# Mutations in a nanobody designed against a putative Se/S carrier protein

The target was a putative Se/S carrier protein-like domain-containing protein from Bacillota.

Target sequence: MKDLKHYVLMPNSAEAMKLYQKMQERGIQSTLAPTPREADHCCGVCILYEDADRKEDIRKIAELNGFKIDCLWDMENKDNPNRNKFC

Starting nanobody, numbered sequentially along the chain: DVQLVESGGGLVQPGGSLRLSCAASGRISSILLEGWFRQAPGKEREFVVAILSTGVTVDAVSLEGRFTISRDNAKNTVYLQINSLRPEDTAVYYCASLGDDLGDSPRDGDDNFYWGQGTLVTVSS

Modelled complex:
Amino acid sequence: MKDLKHYVLMPNSAEAMKLYQKMQERGIQSTLAPTPREADHCCGVCILYEDADRKEDIRKIAELNGFKIDCLWDMENKDNPNRNKFC
Amino acid sequence: DVQLVESGGGLVQPGGSLRLSCAASGRISSILLEGWFRQAPGKEREFVVAILSTGVTVDAVSLEGRFTISRDNAKNTVYLQINSLRPEDTAVYYCASLGDDLGDSPRDGDDNFYWGQGTLVTVSS
Repeated sequence: MKDLKHYVLMPNSAEAMKLYQKMQERGIQSTLAPTPREADHCCGVCILYEDADRKEDIRKIAELNGFKIDCLWDMENKDNPNRNKFC
Repeated sequence: DVQLVESGGGLVQPGGSLRLSCAASGRISSILLEGWFRQAPGKEREFVVAILSTGVTVDAVSLEGRFTISRDNAKNTVYLQINSLRPEDTAVYYCASLGDDLGDSPRDGDDNFYWGQGTLVTVSS
């Protein structure tokens, strides 16, 4: 069984912090985290969330609050570099 | 490059308080975010608290507000105040920072943060 990590990539650190706070208010298990280099993304901080089933809830939270998500991005553990799961 | 040096770790009793320091040097004018992470033995590193260059802060809700970050811009130092210490707070605490130089400057490691070497906090009765 694969152990995937689920990330929300945001345009900047302020937006990442704001969405993270809203996700915490809605009970979405998550943490702020450094953006993995494999993401090759301009904002170096992102949100790592635990439950893949919450992906659509995250999209809705961002939409309701006017936050732009750059990408919802999944990565396998480091034994195989992820080559961009296209956003 | 940015260098981060933590200090202030040690042995404390449950219910006590401790203040950790993280002094930054190097290209510090580019720092966008500074924060604290911790890693207990056998566990993954977890987010504790962060502060943006604007002064806005965020903390992990699971820590129940016991962890407070502050910054002294004159000393280029951030502090982590830990109150009501519990045995489960025992961990290596890492200072971390994010700069605005992601696309132009290579960094070592698996992410875009600069990391300190860590300071050990042990809480035991």

All structures and effects on binding were computed rather than measured, and reflect how a prediction model judged the interface.

## L52->F + V58->H + N112->H

On introducing L52->F + V58->H + N112->H, predicted binding went down sharply. In CDR2, L52 had packed against target S13, A14 and M17, and V58 against target M17, Y20 and Q21. The variant could not be placed reliably. Larger rings may have crowded this helix, although no mutation was tested alone.

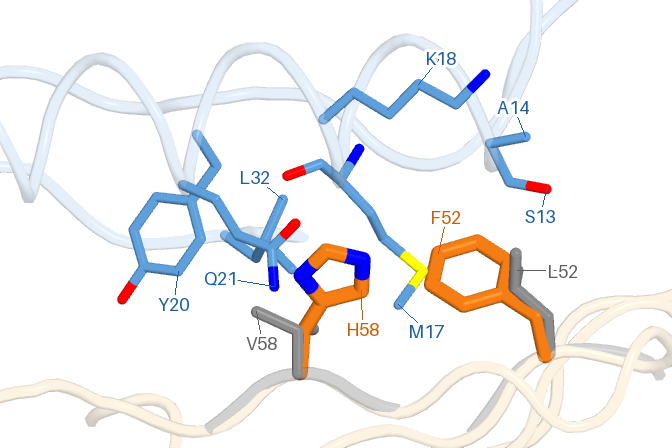
V58->H and L52->F overlaid on the earlier pose near target A14, M17 and Y20, with old side chains gray, new ones orange and target residues blue. Here and below, any dashes link polar atoms that lie close in one sampled model; the text goes by what most predictions agree on, which may be fewer bonds.

## L102->Y

Predicted binding deteriorated after L102->Y. The CDR3 leucine had rested on target C42, and tyrosine left the binding mode uncertain, suggesting that this loop suited a smaller aliphatic partner.

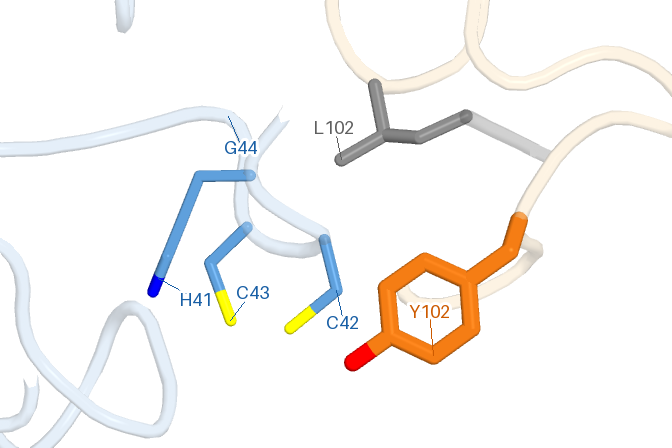
L102->Y beside target H41, C42, C43 and G44.

## L33->K + D108->Y

With L33->K + D108->Y in place, modelled binding fell steeply. L33 in CDR1 had only grazed target S13, M17 and V45, and D108 in CDR3 had grazed target R37. No dependable pose emerged. A charge beside methionine and valine may have been costly, but the tyrosine could also have contributed.

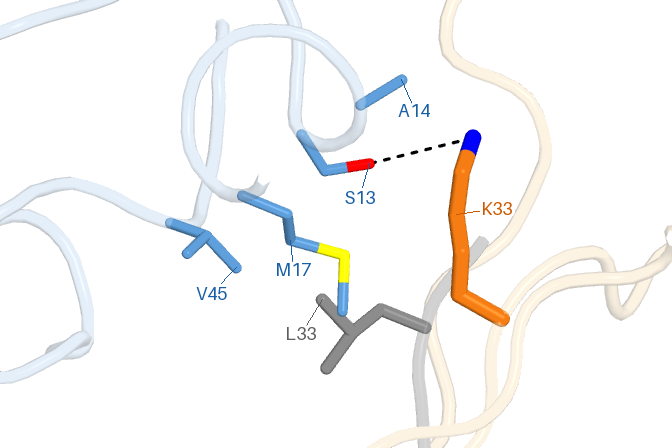
L33->K near target S13, M17 and V45.

## L98->F

The L98->F variant underperformed the incumbent in predicted binding. The CDR3 phenylalanine kept leucine's contacts with target G44 and V45 and also reached S13 and C43. However, the binder shifted and its L102 left target C42, so the ring may have gained contact at a neighbour's expense.

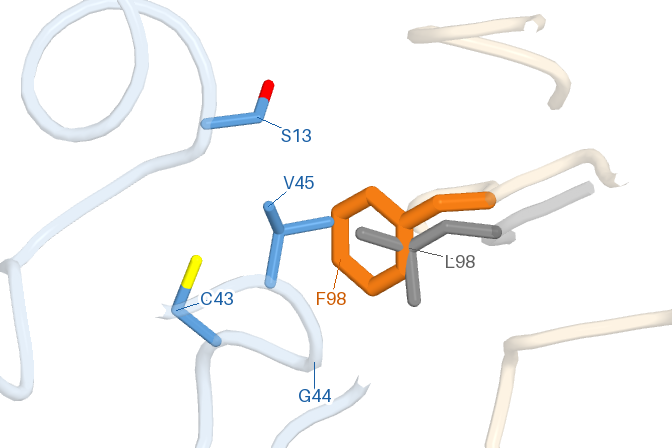
L98->F among target S13, C43, G44 and V45.

## L33->V

Owing to L33->V, the complex was predicted to weaken, and the starting design remained the incumbent. The variant had no reliable pose. The shorter valine may have failed to reach target S13, M17 and V45, though leucine's light contacts there offered little explanation.

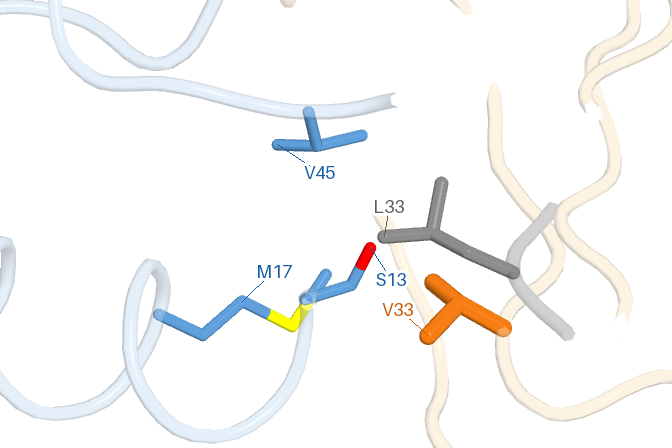
L33->V near target S13, M17 and V45.

## V56->L + T57->W + N112->I

For V56->L + T57->W + N112->I, predicted binding went up, and the variant became the incumbent. In CDR2, V56 had brushed target M17, whereas the longer L56 packed against target K18. W57 only skimmed target M17, and I112 in CDR3 made no lasting contact.

The binder also moved: its D110 replaced L102 against target C42, and its D111 hydrogen-bonded to the backbone of target C42 and G44. The gain could not be assigned to one mutation.

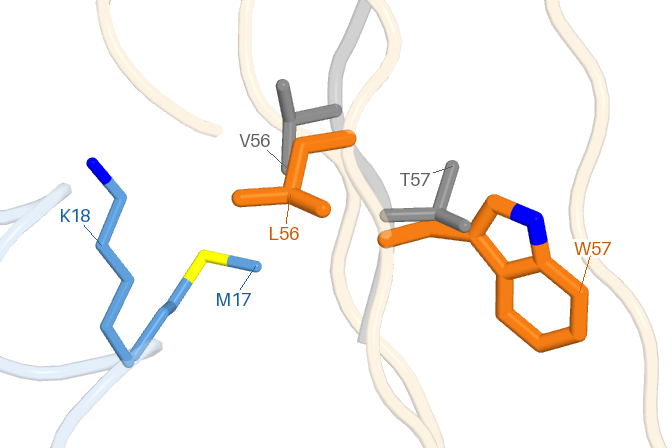
V56->L and T57->W beside target M17 and K18.

## V58->P + D110->S

Computed binding deteriorated greatly after V58->P + D110->S. Binder V58 had lain against target M17, Y20 and Q21, and D110 against target C42. The variant's placement was unresolved. Proline may have distorted the CDR2 backbone, but its effect was not separated from that of serine.

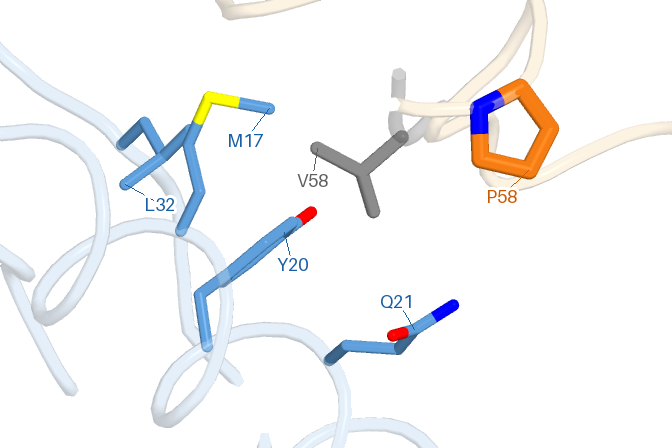
V58->P overlaid on the earlier pose near target M17, Y20 and Q21.

## A50->Y + D111->L + F113->M

With A50->Y + D111->L + F113->M in place, predicted binding fell far below the incumbent's, and no convincing pose was found. Binder A50 had scarcely met target M17, D111 had bonded to target C42 and G44, and F113 had covered target P34, G44 and V45. Added bulk, a lost carboxylate or a lost CDR3 ring could each have mattered.

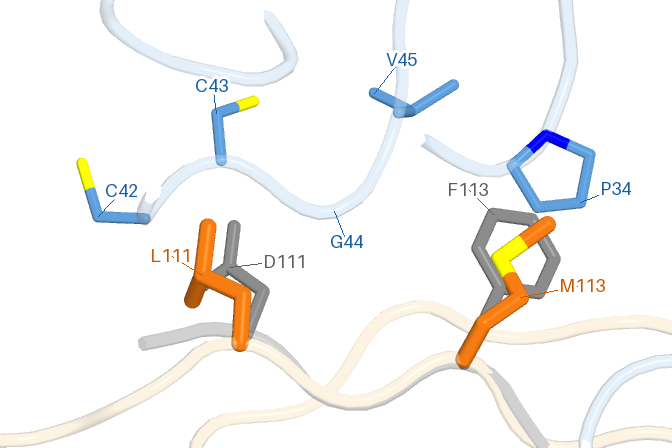
D111->L and F113->M overlaid on the earlier pose near target P34, C42, G44 and V45.

## L33->Y + V58->T

The L33->Y + V58->T variant's modelled binding underperformed the incumbent's by a wide margin. Both original residues had packed against target M17, with V58 also meeting target Y20 and Q21. The new arrangement was uncertain, but a bulky phenol and a polar threonine plausibly suited this largely nonpolar patch poorly.

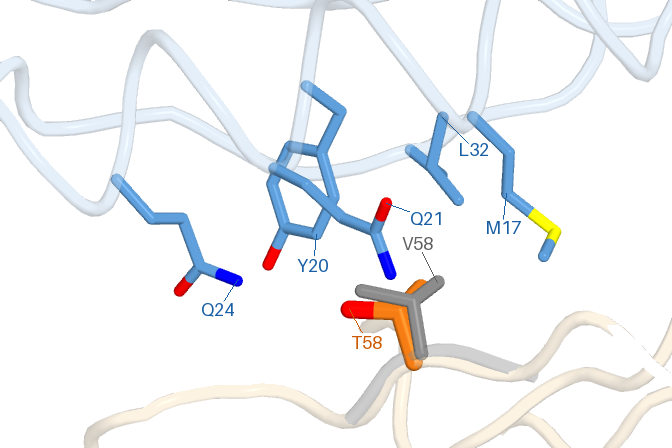
V58->T facing target M17, Y20, Q21 and Q24.

## D111->F

Owing to D111->F, the modelled complex weakened. Phenylalanine packed against target C42 but gave up aspartate's hydrogen bonds to the backbone of target C42 and G44, while binder D110 lost its packing. A salt bridge gained between framework E44 and target K5 apparently did not compensate.

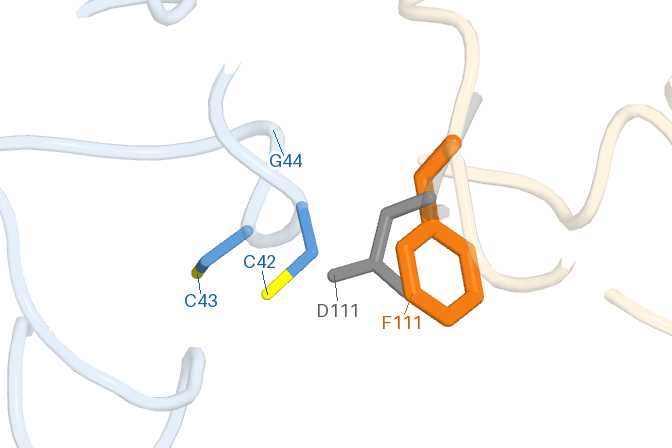
D111->F beside target C42, C43 and G44.

## D59->S

With D59->S, predicted binding went up, and the mutation was carried forward. In CDR2, D59 had made only glancing contact with target Y20, whereas S59 formed a backbone hydrogen bond to target Q24. The smaller, neutral residue may have let the main chain settle against the helix, outweighing binder D110's lost packing on target C42.

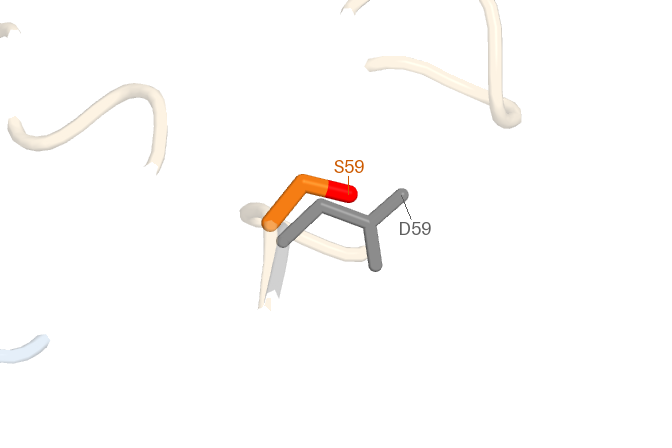
D59->S, with no target residue close enough to be drawn.

## L32->V + L33->K + D110->N

Predicted binding deteriorated severely after L32->V + L33->K + D110->N, leaving no trustworthy pose. Binder L32 had brushed target S13, L33 had packed against target S13 and M17, and D110 had sat near the like-charged target D40. Any relief of that repulsion was evidently insufficient. As before, lysine at binder position 33 was a plausible but unisolated cause.

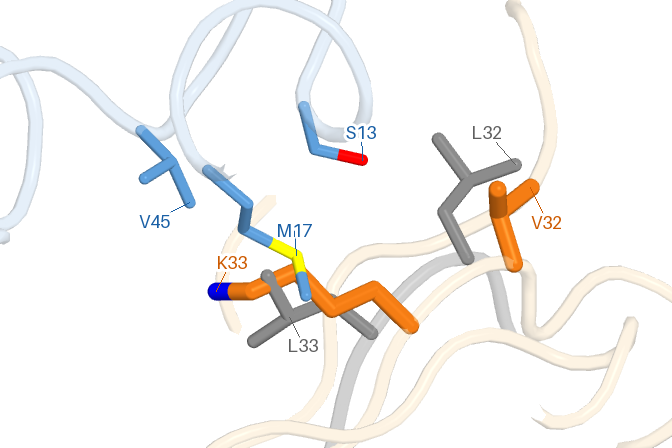
L33->K and L32->V near target S13, M17 and V45.

## A50->L + I112->N

With A50->L + I112->N in place, computed binding rose, giving a new incumbent. In CDR2, L50 reached target L32, where alanine had merely grazed target M17. The restored N112 hydrogen-bonded to target R37, which an isoleucine side chain cannot do.

As the pose shifted, the binder's P106 and G109 backbones also engaged target R37, and its L33 replaced L98 on target V45. Binder S59 and V61 lost their bonds to target Q24. Either mutation could have driven the gain.

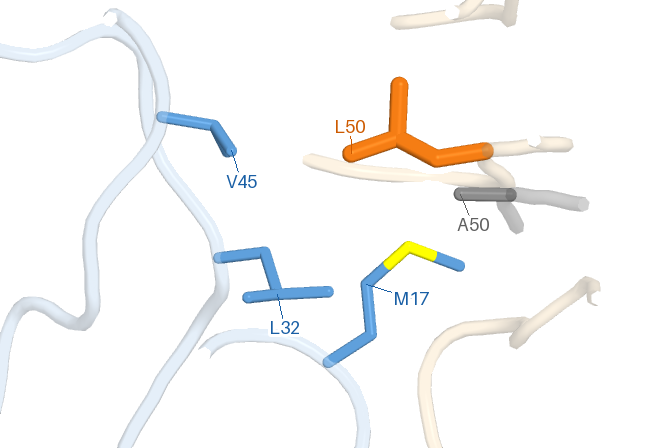
A50->L near target M17, L32 and V45.

## D111->Y

The D111->Y variant greatly underperformed the incumbent in predicted binding. Binder D111 now lay against target P34, with its backbone bonded to target R37. Tyrosine instead bonded to the backbone of target H41 and C42 and packed along C42 to G44. Binder P106, G109 and D110 lost their bonds to target R37, suggesting that this network mattered more than the new contacts.

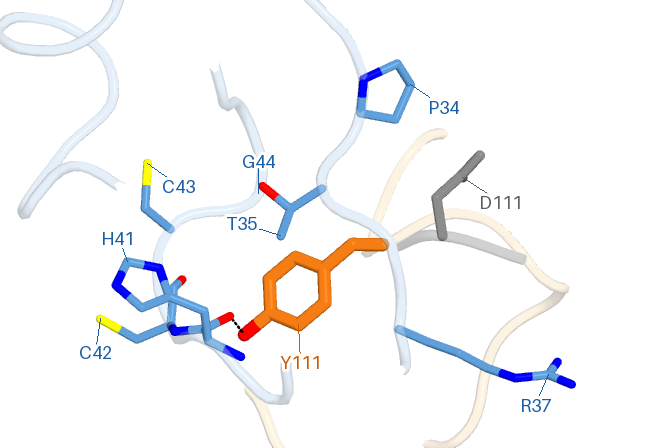
D111->Y among target P34, R37, H41 and C42.

## L32->E

Owing to L32->E, the complex was predicted to strengthen, and the mutation was kept. The CDR1 leucine had lacked a stable contact, whereas glutamate hydrogen-bonded to target S13. This polar pairing probably outweighed binder L56's lost packing on target M17 and the approach of binder E44 to the like-charged target D79.

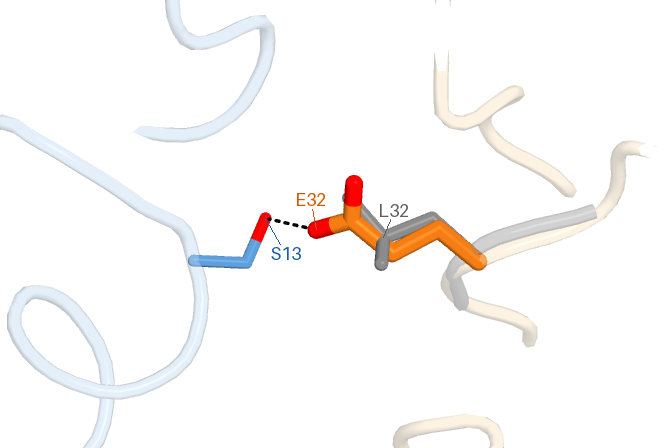
L32->E beside target S13.

## L98->Y + P106->Y

For L98->Y + P106->Y, predicted binding went down. Binder Y98 kept leucine's contact with target G44, added C43 and bonded to the C42 backbone. Y106 packed against target R37 in place of proline's backbone bond. Despite extra packing by binder L56 and F113, E32 lost target S13 and L102 lost target C42, the latter echoing L98->F.

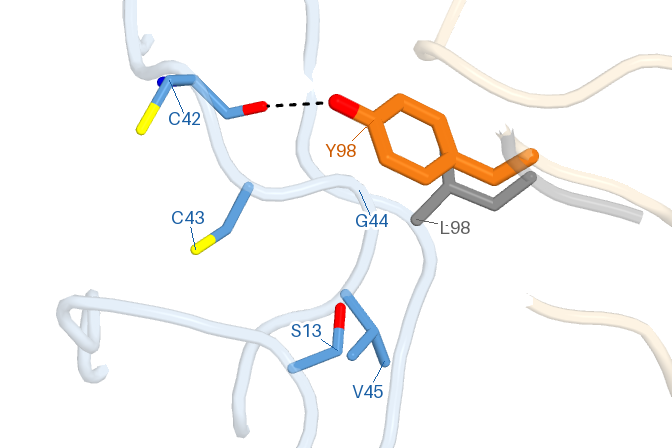
L98->Y among target S13, C42, C43 and G44.

## S59->R + D111->E

Modelled binding deteriorated sharply after S59->R + D111->E. Binder R59, like serine, hardly touched target Y20, while E111 lost aspartate's contacts with target P34 and R37. Binder L33, L102 and D108 also lost contacts with target V45, C42 and R37, respectively. Keeping the charge at 111 seemed insufficient, although arginine may have shared the blame.

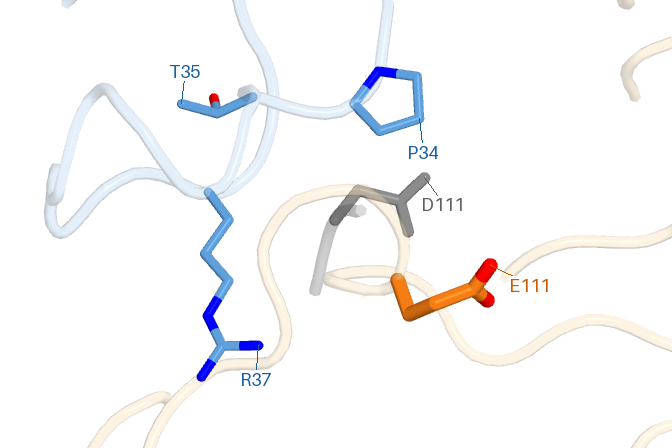
D111->E near target P34, T35 and R37.

## L102->Y + D111->K

With L102->Y + D111->K in place, predicted binding fell heavily. Binder Y102 lost leucine's hold on target C42, and K111 moved there from target P34 and R37. Binder P106 and D110 lost their bonds to target R37, and F113 left target V45. Repulsion between lysine and that arginine may have compounded a tyrosine already unfavorable in the starting design.

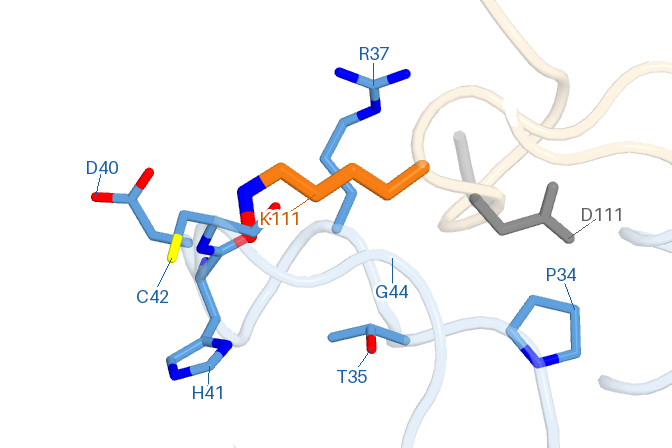
D111->K near target P34, R37, D40 and C42.

## E32->D

The E32->D variant's predicted binding paralleled that of the incumbent, which was retained. Aspartate preserved the hydrogen bond to target S13, suggesting that either acidic side chain could reach the hydroxyl.

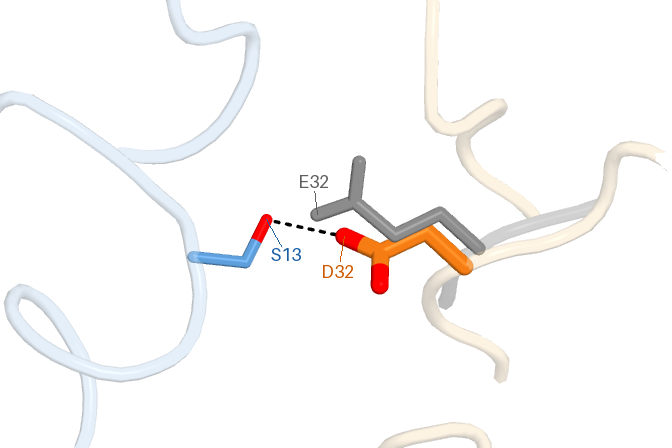
E32->D beside target S13.

## L32->E + A50->L + V56->L + T57->W + D59->S

These accumulated mutations defined the best design overall. It had a confidently modelled interface and was predicted to bind far better than the starting nanobody.

Final sequence: DVQLVESGGGLVQPGGSLRLSCAASGRISSIELEGWFRQAPGKEREFVVLILSTGLWVSAVSLEGRFTISRDNAKNTVYLQINSLRPEDTAVYYCASLGDDLGDSPRDGDDNFYWGQGTLVTVSS

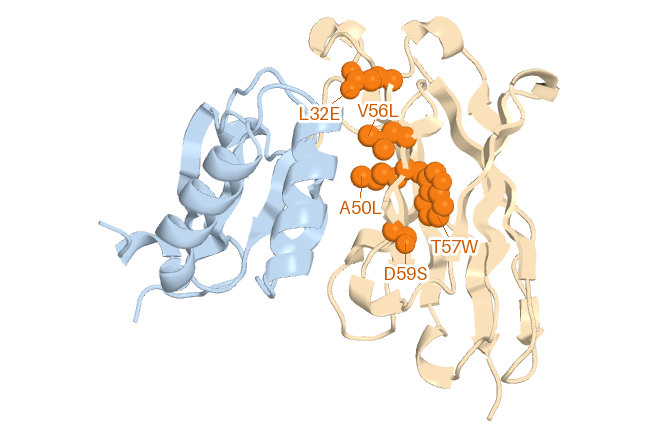
The final complex, with the target pale blue, the binder pale orange and side chains differing from the start as orange spheres.

## What the predictions favored

The predictions favored aliphatic binder residues on the target's helix and adjoining strands: L33 on target V45, L50 on target L32, L52 on A14 and M17, L56 on K18, and V58 on M17, Y20 and Q21. The binder's aromatic F37, F113 and W115 gathered around target P34, and its F47 met target Y20 and L32, though the framework residues were never varied.

The favored polar features were an acid at binder position 32 facing target S13, and a CDR3 that held target R37 through N112 and the backbones of P106 and D108 to D111. Binder D110 also formed a salt bridge with target K78. Serine was preferred to aspartate at binder position 59.

The predictions argued against replacing binder D111, shortening L33 or exchanging L98 or L102 for aromatic rings. Evidence against lysine or tyrosine at 33, and against replacing V58, came only from combined mutations. Extra contacts from bulky CDR3 residues did not improve predicted binding when existing ones were displaced.